# Reviewing a nanobody against an MmcB-related protein

The site on this DNA repair protein MmcB-related protein, from Alphaproteobacteria, poses a mixed chemical problem. Its strands present nonpolar side chains and backbone groups, interspersed with acidic, basic and amide residues. A binder has to cover the greasy surface while leaving polar groups with water or a partner.

Target sequence: MKHNRNKFLFEKELPIVGQFGAEDITRGVCRYLWSLGYSPLTEFKLTSNRRVDVMGLNSKGFYIVIEVKSSVADFRSDDKWRDYLPFADQMYFAVANGFPIEILPEECGLMIADAYNAAILREAKIVRVNAARRKTQHVQFAKTAASRLYRMDDPRY

Starting nanobody: QLQLVESGGGLVQPGGSLRLSCEASGFSISTNAMGWYRQAPGKQRELVAYILIAGTKYYADSVKGRFTISRDNAKNTVYLQMNSLRPEDTAIYYCAKTTLTEEGLASIYWGKGTPVTVSS

A model of the two together, with the target as the first chain:
């Protein structure tokens, strides 16, 4: 049995860091949210017309917003995340291993992800979505999900 | 029912080594990301290391090259091998997994902790 050519060398030669793009991170985040009992939608359009990378909804009506950052340039070119805060009970950034997490705002939570799942590195503060916005967002979430499901079932739609 | 029990802490001289264990019950570590945090006296709890389901590992900069996280799925146990220990590594070490609050919001579940003291 070869001592060190398998997992150890494979892990060193394949630091998944920098090889996970936004699509891979999003997949891992959605799998993670699903395991927690959240139903995720990607590229969810808020009633403000901003679009979040991932919006999760749980059975108690709570919203978690996840913004995926695959590179420093991605973060520095995008300051829209503050506009998402009123629409989220919890707000997280999600990154792959190797991302310089110190540049991310401390007022948001942090997740680390690969293509298979994620983990919370820093808990997000809980700031409740106001009741009127929550009611409207429930309708928006339901219509978005139903429309996407219909288009999958009827692709010539 | 969910439980994380840490062990293996103790007193060690600078430059020494310890191996921490975290035995999980009530869930399978094979389908959960697992992590280690630590809290020194008077300081905030800080992340030390995480291992994701597919084996991706994360380490805080302060422990890279000295600490190794690993898991044994058959024993439902996560390990933290700590080498080249320094006085600043003195802390209570906690095993952790992501969970939900009673209200269903994403949070972190902590074990009881195991104290580590690095001192002459």
């Amino acid at each position: 049995m070869k001592h060190n050519r398998n997992k150890f060398l494979f892990e060193k030669e394949l630091p998944i860091v920098g090889q996970f793009g936004a699509e891979d991170i999003t997949r891992g985040v959605c799998r993670y949210l699903w395991s927690l009992g959240y139903s995720p939608l990607t590229e969810f359009k808020l009633t403000s017309n901003r679009r979040v990378d991932v919006m999760g909804l749980n059975s108690k009506g709570f919203y978690i917003v996840i913004e995926v950052k695959s590179s420093v340039a991605d973060f520095r070119s995008d300051d829209k995340w503050r506009d998402y805060l009123p629409f989220a009970d919890q707000m997280y950034f999600a990154v792959a291993n190797g991302f310089p997490i110190e540049i991310l705002p401390e007022e948001c939570g942090l997740m680390i992800a690969d293509a298979y799942n994620a983990a919370i590195l820093r808990e997000a503060k809980i700031v409740r979505v106001n009741a009127a916005r929550r009611k409207t967002q429930h309708v928006q979430f339901a219509k978005t999900a139903a429309s996407r499901l219909y288009r999958m079932d009827d692709p010539r739609y | 029912q969910l439980q994380l029990v840490e062990s293996g802490g103790g007193l060690v001289q600078p430059g020494g080594s310890l191996r921490l264990s975290c035995e999980a019950s009530g869930f399978s570590i094979s389908t959960n990301a697992m992590g280690w945090y630590r809290q020194a006296p008077g300081k905030q709890r800080e992340l030390v290391a995480y291992i994701l389901i597919a084996g991706t590992k994360y380490y805080a900069d302060s422990v890279k090259g000295r600490f190794t996280i690993s898991r044994d799925n058959a024993k439902n146990t996560v390990y933290l091998q700590m080498n080249s220990l320094r006085p600043e590594d003195t802390a209570i070490y906690y095993c952790a997994k992501t969970t939900l609050t009673e209200e269903g919001l994403a949070s972190i579940y902590w074990g009881k902790g195991t104290p580590v003291t690095v001192s002459s």

All structures and outcomes here come from computer prediction, and none has been measured.

At the start, the binder's CDR2 lies along the target from Ile112 to Leu121, while framework Tyr37 hydrogen-bonds to the backbone of that stretch. CDR3 reaches target Tyr32, Phe62, Gln90 and Glu123. Each mutant is made from, and compared with, the baseline, meaning the best design so far. Swaps always name binder residues.

## Ile53Val/Leu105Tyr

In CDR2, Ile53 rests against target Asn117, and in CDR3, Leu105 meets target Phe62, Gln90 and Ile126. The mutant comes out ahead in the prediction and becomes the baseline. Both new side chains keep their predecessors' partners, so the contacts neither explain the gain nor assign it to one swap.

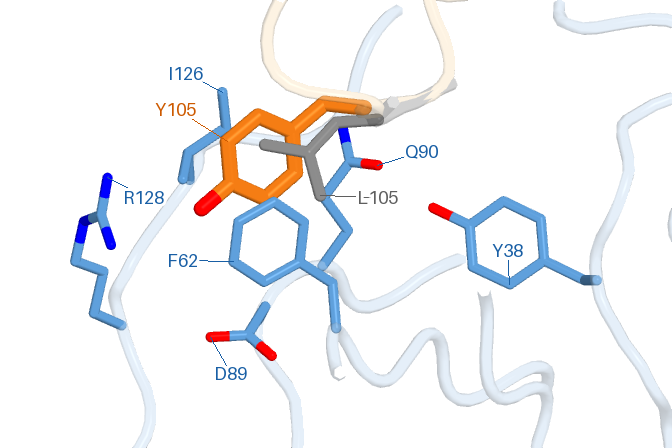
Leu105Tyr, with the old side chain in gray, the new in orange, and target residues including Phe62, Gln90 and Ile126 in blue. The close-ups each come from a single predicted structure, whose polar contacts are dashed; the description keeps to bonds found in a majority of the models.

## Tyr58Lys

The binder's Tyr58, in CDR2, lies against target Asn97 and Ile112. With lysine there, predicted affinity is essentially unchanged, and the baseline stands. Lysine keeps target Ile112 and trades Asn97 for Leu121, suggesting that its hydrocarbon stem can partly stand in for the ring.

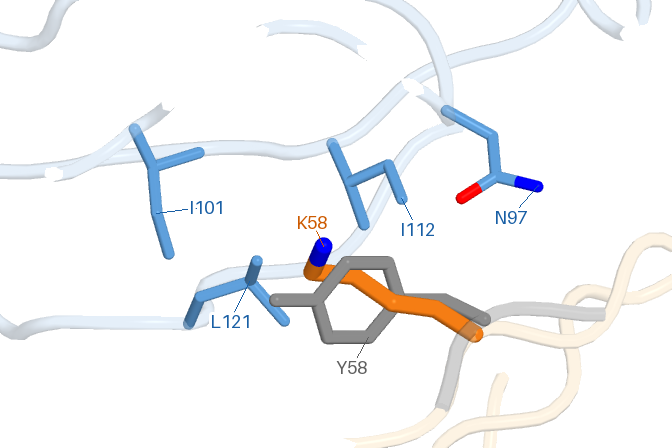
Tyr58Lys beside target Asn97, Ile112 and Leu121.

## Leu52Val

Leu52 of CDR2 covers target Ile112, Ala113 and Asp114. Shortening it is predicted to weaken binding. Valine only grazes target Asp114 and Asn117, and binder Val53 and Thr56 lose packing too. Leucine's extra reach probably helps seat the loop.

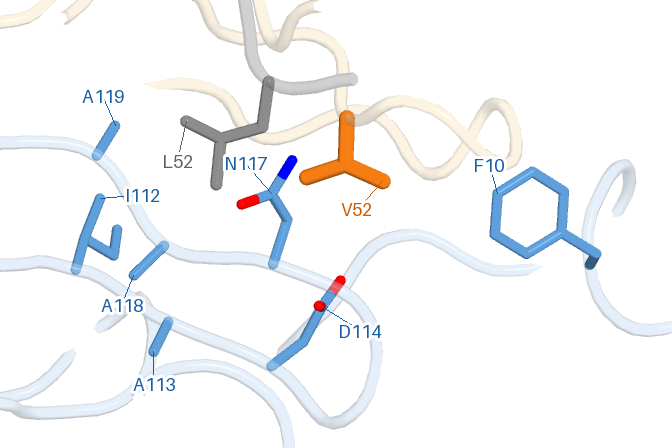
Leu52Val with target Ile112, Ala113, Asp114 and Asn117.

## Ala106Leu

Ala106 in CDR3 engages target Gln90 through a backbone hydrogen bond. This swap is predicted to strengthen binding and is carried forward. Leucine preserves the bond and adds contact with target Ile64, Tyr92 and Ile120. It likely fills a hydrophobic space that a methyl group cannot, outweighing the lost bond between binder Tyr37 and the backbone of target Ile120.

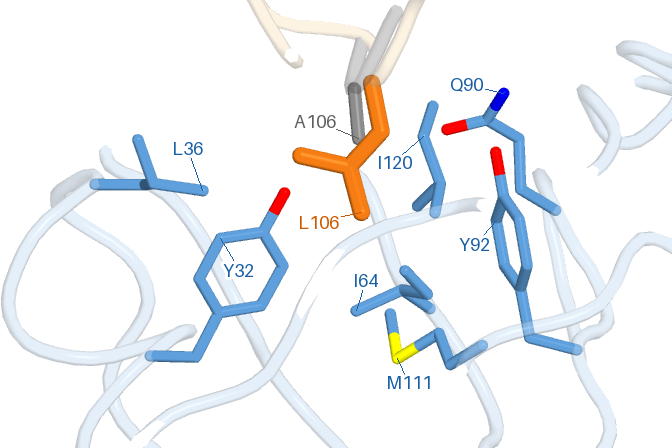
Ala106Leu among target Ile64, Gln90, Tyr92 and Ile120.

## Tyr105Pro/Ile108Tyr

Binder Tyr105 contacts target Phe62, Gln90 and Ile126. Farther along CDR3, Ile108 sits against target Ile120 and Glu123, bonding to the latter through its backbone. Predicted affinity decreases. Proline retains only target Ile126, the new tyrosine finds no lasting partner, and hydrogen bonds to target Tyr32, Tyr38 and Lys60 disappear. Either proline's constrained backbone or the bulky ring could be unsettling the loop.

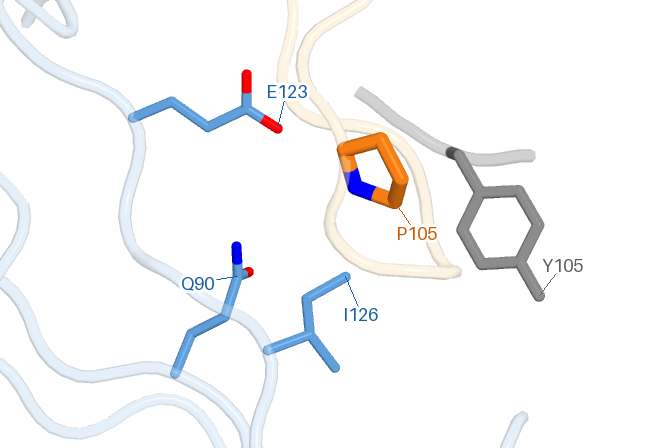
Tyr105Pro near target Gln90, Glu123 and Ile126, with the old binder overlaid on the new pose.

## Thr56Asp/Glu102Phe

Thr56 in CDR2 touches and hydrogen-bonds to target Asp114, while the backbone of CDR3's Glu102 bonds to target Lys60. The pair comes out behind in the prediction. Phenylalanine keeps the backbone bond, but aspartate hardly reaches target Asp114, and binder Leu52 loses target Ile112 and Ala113. Replacing a hydroxyl donor with a like charge beside an acid is the plausible cause, though it is not tested alone.

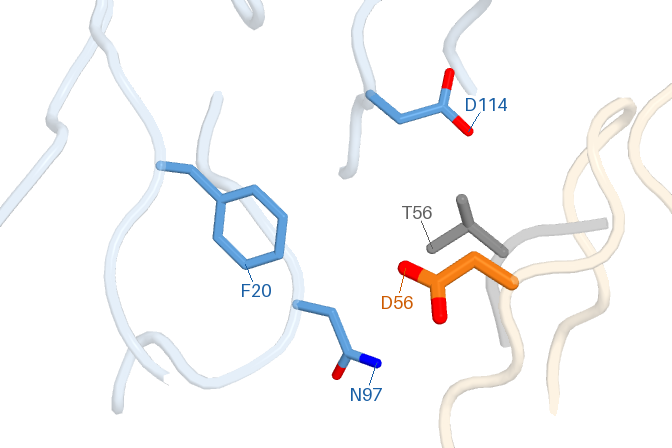
Thr56Asp with target Phe20, Asn97 and Asp114.

## Ala33Val/Gly104Leu

Ala33 in CDR1 just brushes target Ala118 and Ala119, and Gly104 in CDR3 makes a backbone bond to target Tyr38. Together the swaps are predicted to diminish binding greatly. Yet valine gains packing against target Ala119, and leucine touches target Lys60 while its backbone bonds to Tyr38 and Asn58. Binder Leu52 loses target Ile112, but the contacts do not account for so large a drop.

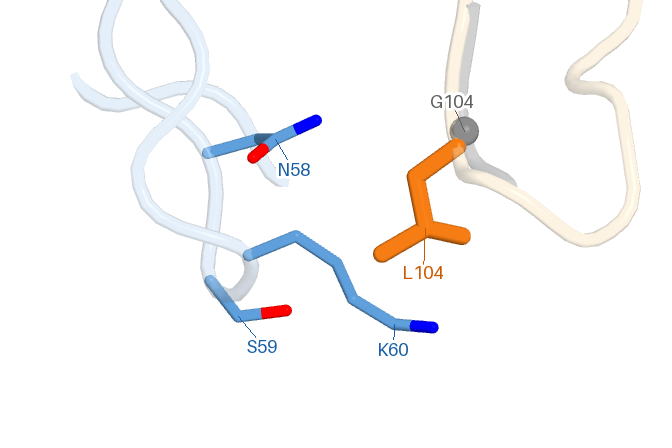
Gly104Leu beside target Asn58, Ser59 and Lys60.

## Ala33Tyr/Ala54Trp/Thr98Leu

Binder Ala33 lies near target Ala119, and Ala54 in CDR2 meets target Tyr116. Thr98 in CDR3 contacts target Tyr32 and Ile120, hydrogen-bonding to the former and to the latter's backbone. The mutant falls far behind in the prediction. No reliable bound arrangement emerges, so crowding by the rings and loss of the threonine hydroxyl remain conjectures.

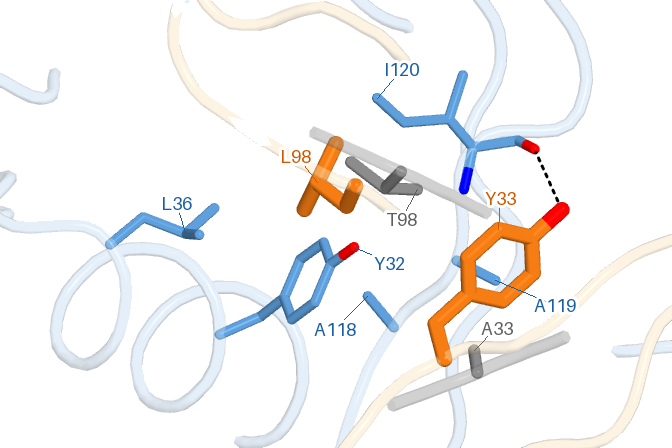
Thr98Leu and Ala33Tyr with target Tyr32, Ala119 and Ile120.

## Leu52Pro/Leu106Arg/Ile108Leu

Binder Leu52 spans target Ile112 to Asp114, binder Leu106 meets target Ile64, Tyr92 and Ile120, and binder Ile108 adjoins target Ile120 and Glu123. Predicted affinity decreases sharply, and the nanobody cannot be placed with confidence. A charge in a hydrophobic space or a proline in CDR2 could each be costly, but their effects cannot be separated.

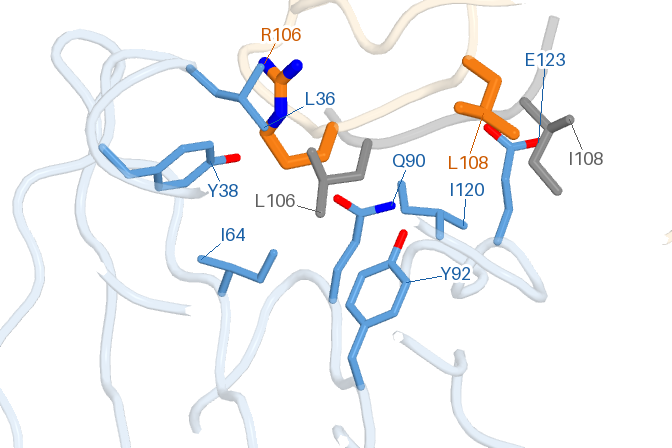
Leu106Arg and Ile108Leu with target Ile64, Tyr92, Ile120 and Glu123.

## Tyr50Leu

Tyr50 in CDR2 lies over target Ala119 and Leu121. Leucine is predicted to boost binding and enters the baseline. It keeps both partners, while binder Leu52 picks up target Ala118 and Ala119 and binder Tyr37 regains its bond to the target's Ile120 backbone. The smaller side chain may let this face settle closer, although binder Leu106 gives up target Tyr92 and Ile120.

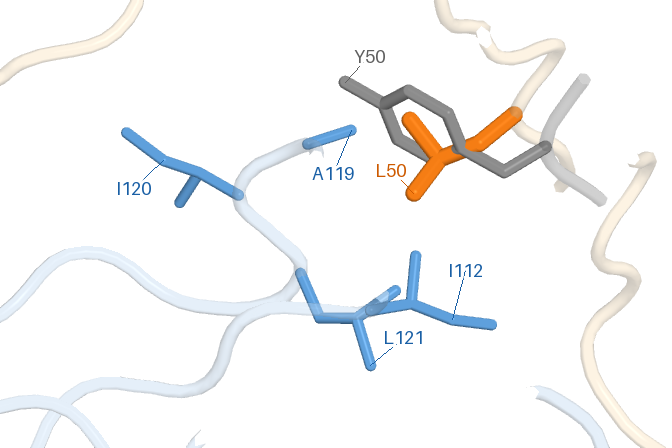
Tyr50Leu next to target Ala119, Ile120 and Leu121.

## Leu50Tyr/Tyr105Leu/Ser107Ala

Binder Leu50 contacts target Ala119 and Leu121. In CDR3, Tyr105 meets target Phe62, Asp89, Gln90 and Ile126, and Ser107 hydrogen-bonds to target Glu123. Predicted affinity increases, and all three swaps are carried forward.

The restored tyrosine keeps the same partners, leucine adds target Ile64, and alanine gives up the serine's bond. Binder Glu103 gains a salt bridge to target Arg128, packing against Phe62 and a backbone bond to Asn58. Since leucine at position 50 was favored alone, the gain probably comes from a better-seated CDR3, though neither swap there is isolated.

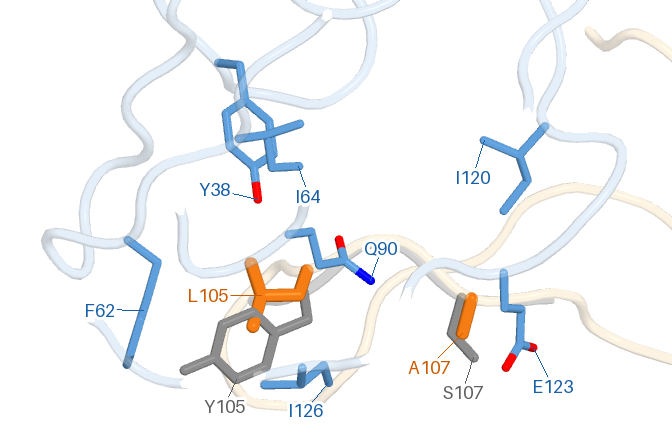
Tyr105Leu and Ser107Ala with target Phe62, Ile64, Glu123 and Ile126.

## Leu52Tyr

Binder Leu52 now rests on target Ala113 and Asp114. Tyrosine is predicted to weaken binding severely. It moves to target Asn117 and Ala118, bonding to the latter's backbone, while binder Tyr37 and Tyr50 lose contacts with target Leu121 and binder Val53 loses target Asn117. The ring seems too large for leucine's place, and its new bond does not compensate.

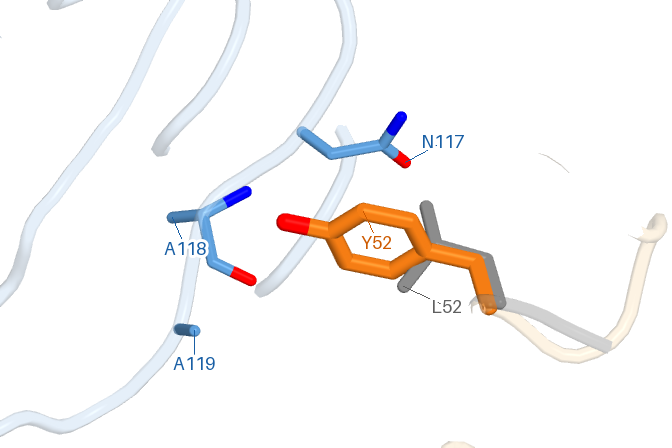
Leu52Tyr by target Asn117, Ala118 and Ala119, with the old binder overlaid on the new pose.

## Ala54Leu/Thr56Tyr

In CDR2, Ala54 touches target Tyr116 and Thr56 bonds to target Asp114. This mutant comes out far behind in the prediction, with no trustworthy pose from which to read contacts. Enlarging both residues may crowd the turn, and it also removes the short hydroxyl side chain that paired with the acid.

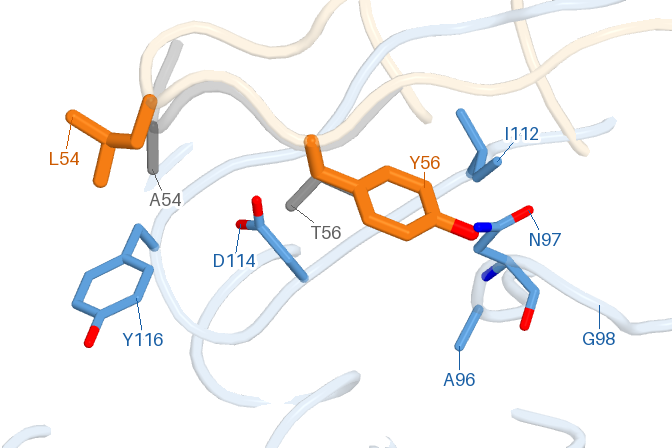
Ala54Leu/Thr56Tyr laid onto the earlier design's pose, near target Asn97, Asp114 and Tyr116.

## Ala54Val/Lys57His

Binder Ala54 sits against target Tyr116, whereas its CDR2 neighbor Lys57 only skims target Asn97. The predicted loss of affinity is large. Valine scarcely meets target Tyr116, histidine has no stable contact, and binder Leu52 slips from target Ala113 and Asp114 to Asn117. Even modest branching at position 54 may displace the turn, although the histidine could contribute.

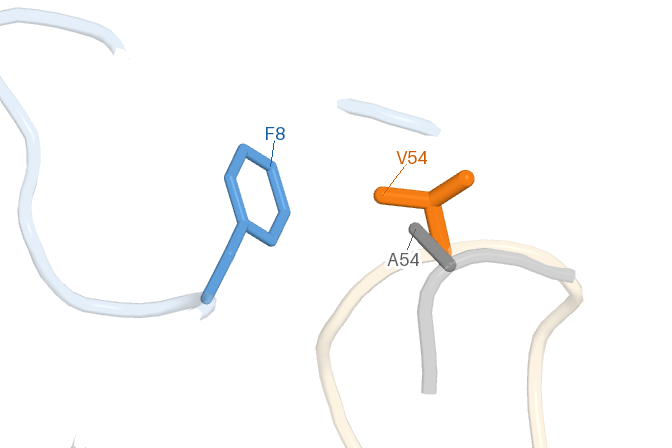
Ala54Val with target Phe8, the old binder overlaid on the new pose.

## Ile108Glu

Binder Ile108 lies against target Ile120, Arg122 and Glu123, with a backbone bond to the last. Glutamate is predicted to diminish binding markedly. It holds none of these contacts, and binder Leu105 loses target Ile64. The likely reason is that it removes nonpolar cover while bringing a negative charge near target Glu123.

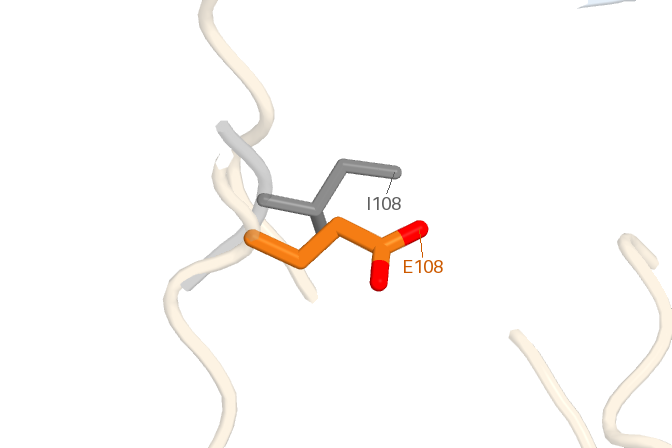
Close-up of the binder's Ile108Glu swap.

## Val53Ile/Leu106Pro/Ile108Leu

Binder Val53 touches target Asn117, and binder Ile108 meets target Ile120, Arg122 and Glu123. Binder Leu106 contacts target Ile64, Tyr92 and Ile120 and bonds through its backbone to Gln90. The combination comes out behind in the prediction. Position 53 keeps its partner, but position 108 loses target Arg122. Proline trades target Tyr92 for Leu36 and Tyr38 and drops the Gln90 bond. Its missing amide hydrogen may explain part of the loss.

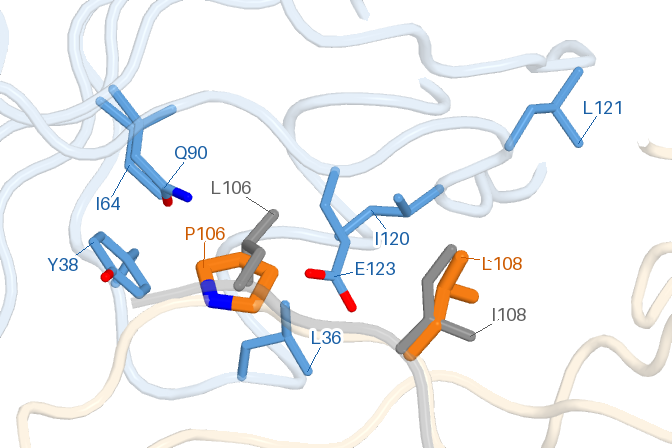
Leu106Pro and Ile108Leu among target Leu36, Tyr38, Gln90, Ile120 and Glu123.

## Leu52Tyr/Thr98Ile/Gly104Phe

Binder Leu52 contacts target Ala113 and Asp114. In CDR3, Thr98 touches target Ile120 and bonds to Tyr32, while Gly104 makes backbone bonds to target Tyr38 and Asn58. Predicted affinity decreases, and the binder shifts on the target. Tyrosine again moves to target Asn117 and Ala118, isoleucine keeps only target Ile120, and phenylalanine retains the backbone bonds while leaning on target Asn58 and Lys60. The penalty is smaller than for Leu52Tyr alone, so the other swaps may partly offset it.

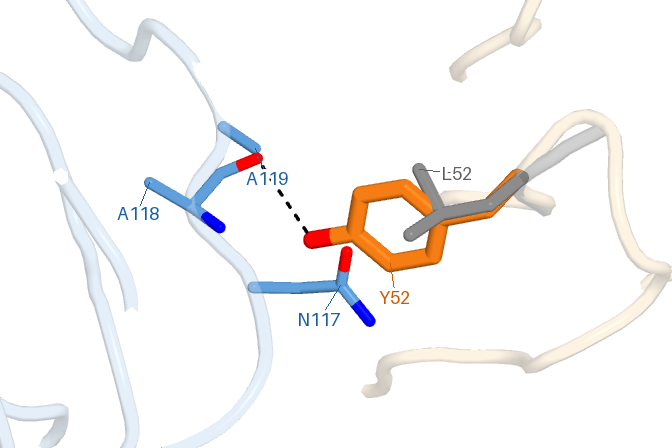
Leu52Tyr near target Asn117, Ala118 and Ala119, with the old binder superimposed on the new pose.

## The final design: Ile53Val/Ala106Leu/Ser107Ala

The best design is the baseline established by Leu50Tyr/Tyr105Leu/Ser107Ala, in which positions 50 and 105 have returned to their starting residues. It comes out far ahead of the start in the prediction, with a confidently modelled interface.

Final sequence: QLQLVESGGGLVQPGGSLRLSCEASGFSISTNAMGWYRQAPGKQRELVAYILVAGTKYYADSVKGRFTISRDNAKNTVYLQMNSLRPEDTAIYYCAKTTLTEEGLLAIYWGKGTPVTVSS

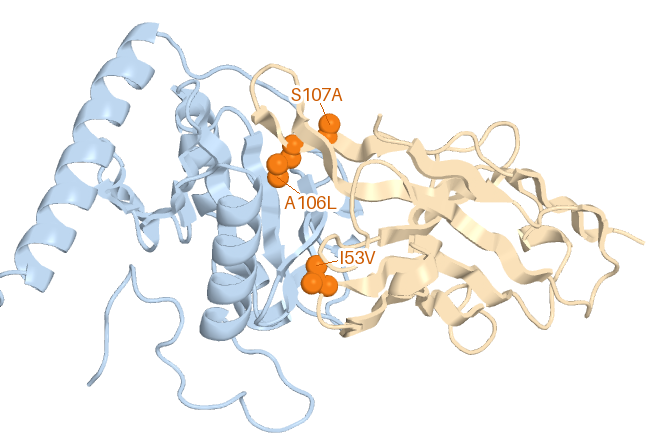
The final complex, with the target pale blue, the binder pale orange, and side chains that differ from the start as orange spheres.

## What this target wants

In CDR3, the predictions favor aliphatic side chains on a backbone free to hydrogen-bond. The clearest cases are binder Leu106, reaching target Ile64, Tyr92 and Ile120, and binder Ile108, beside target Ile120 and Glu123. Position 105 accepts leucine or tyrosine, and the hydroxyl at 107 appears dispensable. The best design also pairs binder Thr98 with target Tyr32, and binder Glu103 with target Arg128.

In CDR2, they favor a close fit. Leucine at 52 outperforms both valine and tyrosine. Combined swaps suggest keeping a small residue at 54 against target Tyr116 and a short hydrogen-bond donor at 56 for target Asp114. There is more latitude at 50, which takes leucine or tyrosine, and at 58, which takes tyrosine or lysine. Nearby, framework Tyr37 and Leu47 hold target Leu121.

The predictions argue against an acid at binder position 108. Less directly, they disfavor an acid at 56, arginine at 106, proline in the contacting loops, and extra bulk at 33, 54 or possibly 104. A larger side chain is favored where it appears to fill open hydrophobic space, but added contacts alone do not guarantee stronger predicted binding.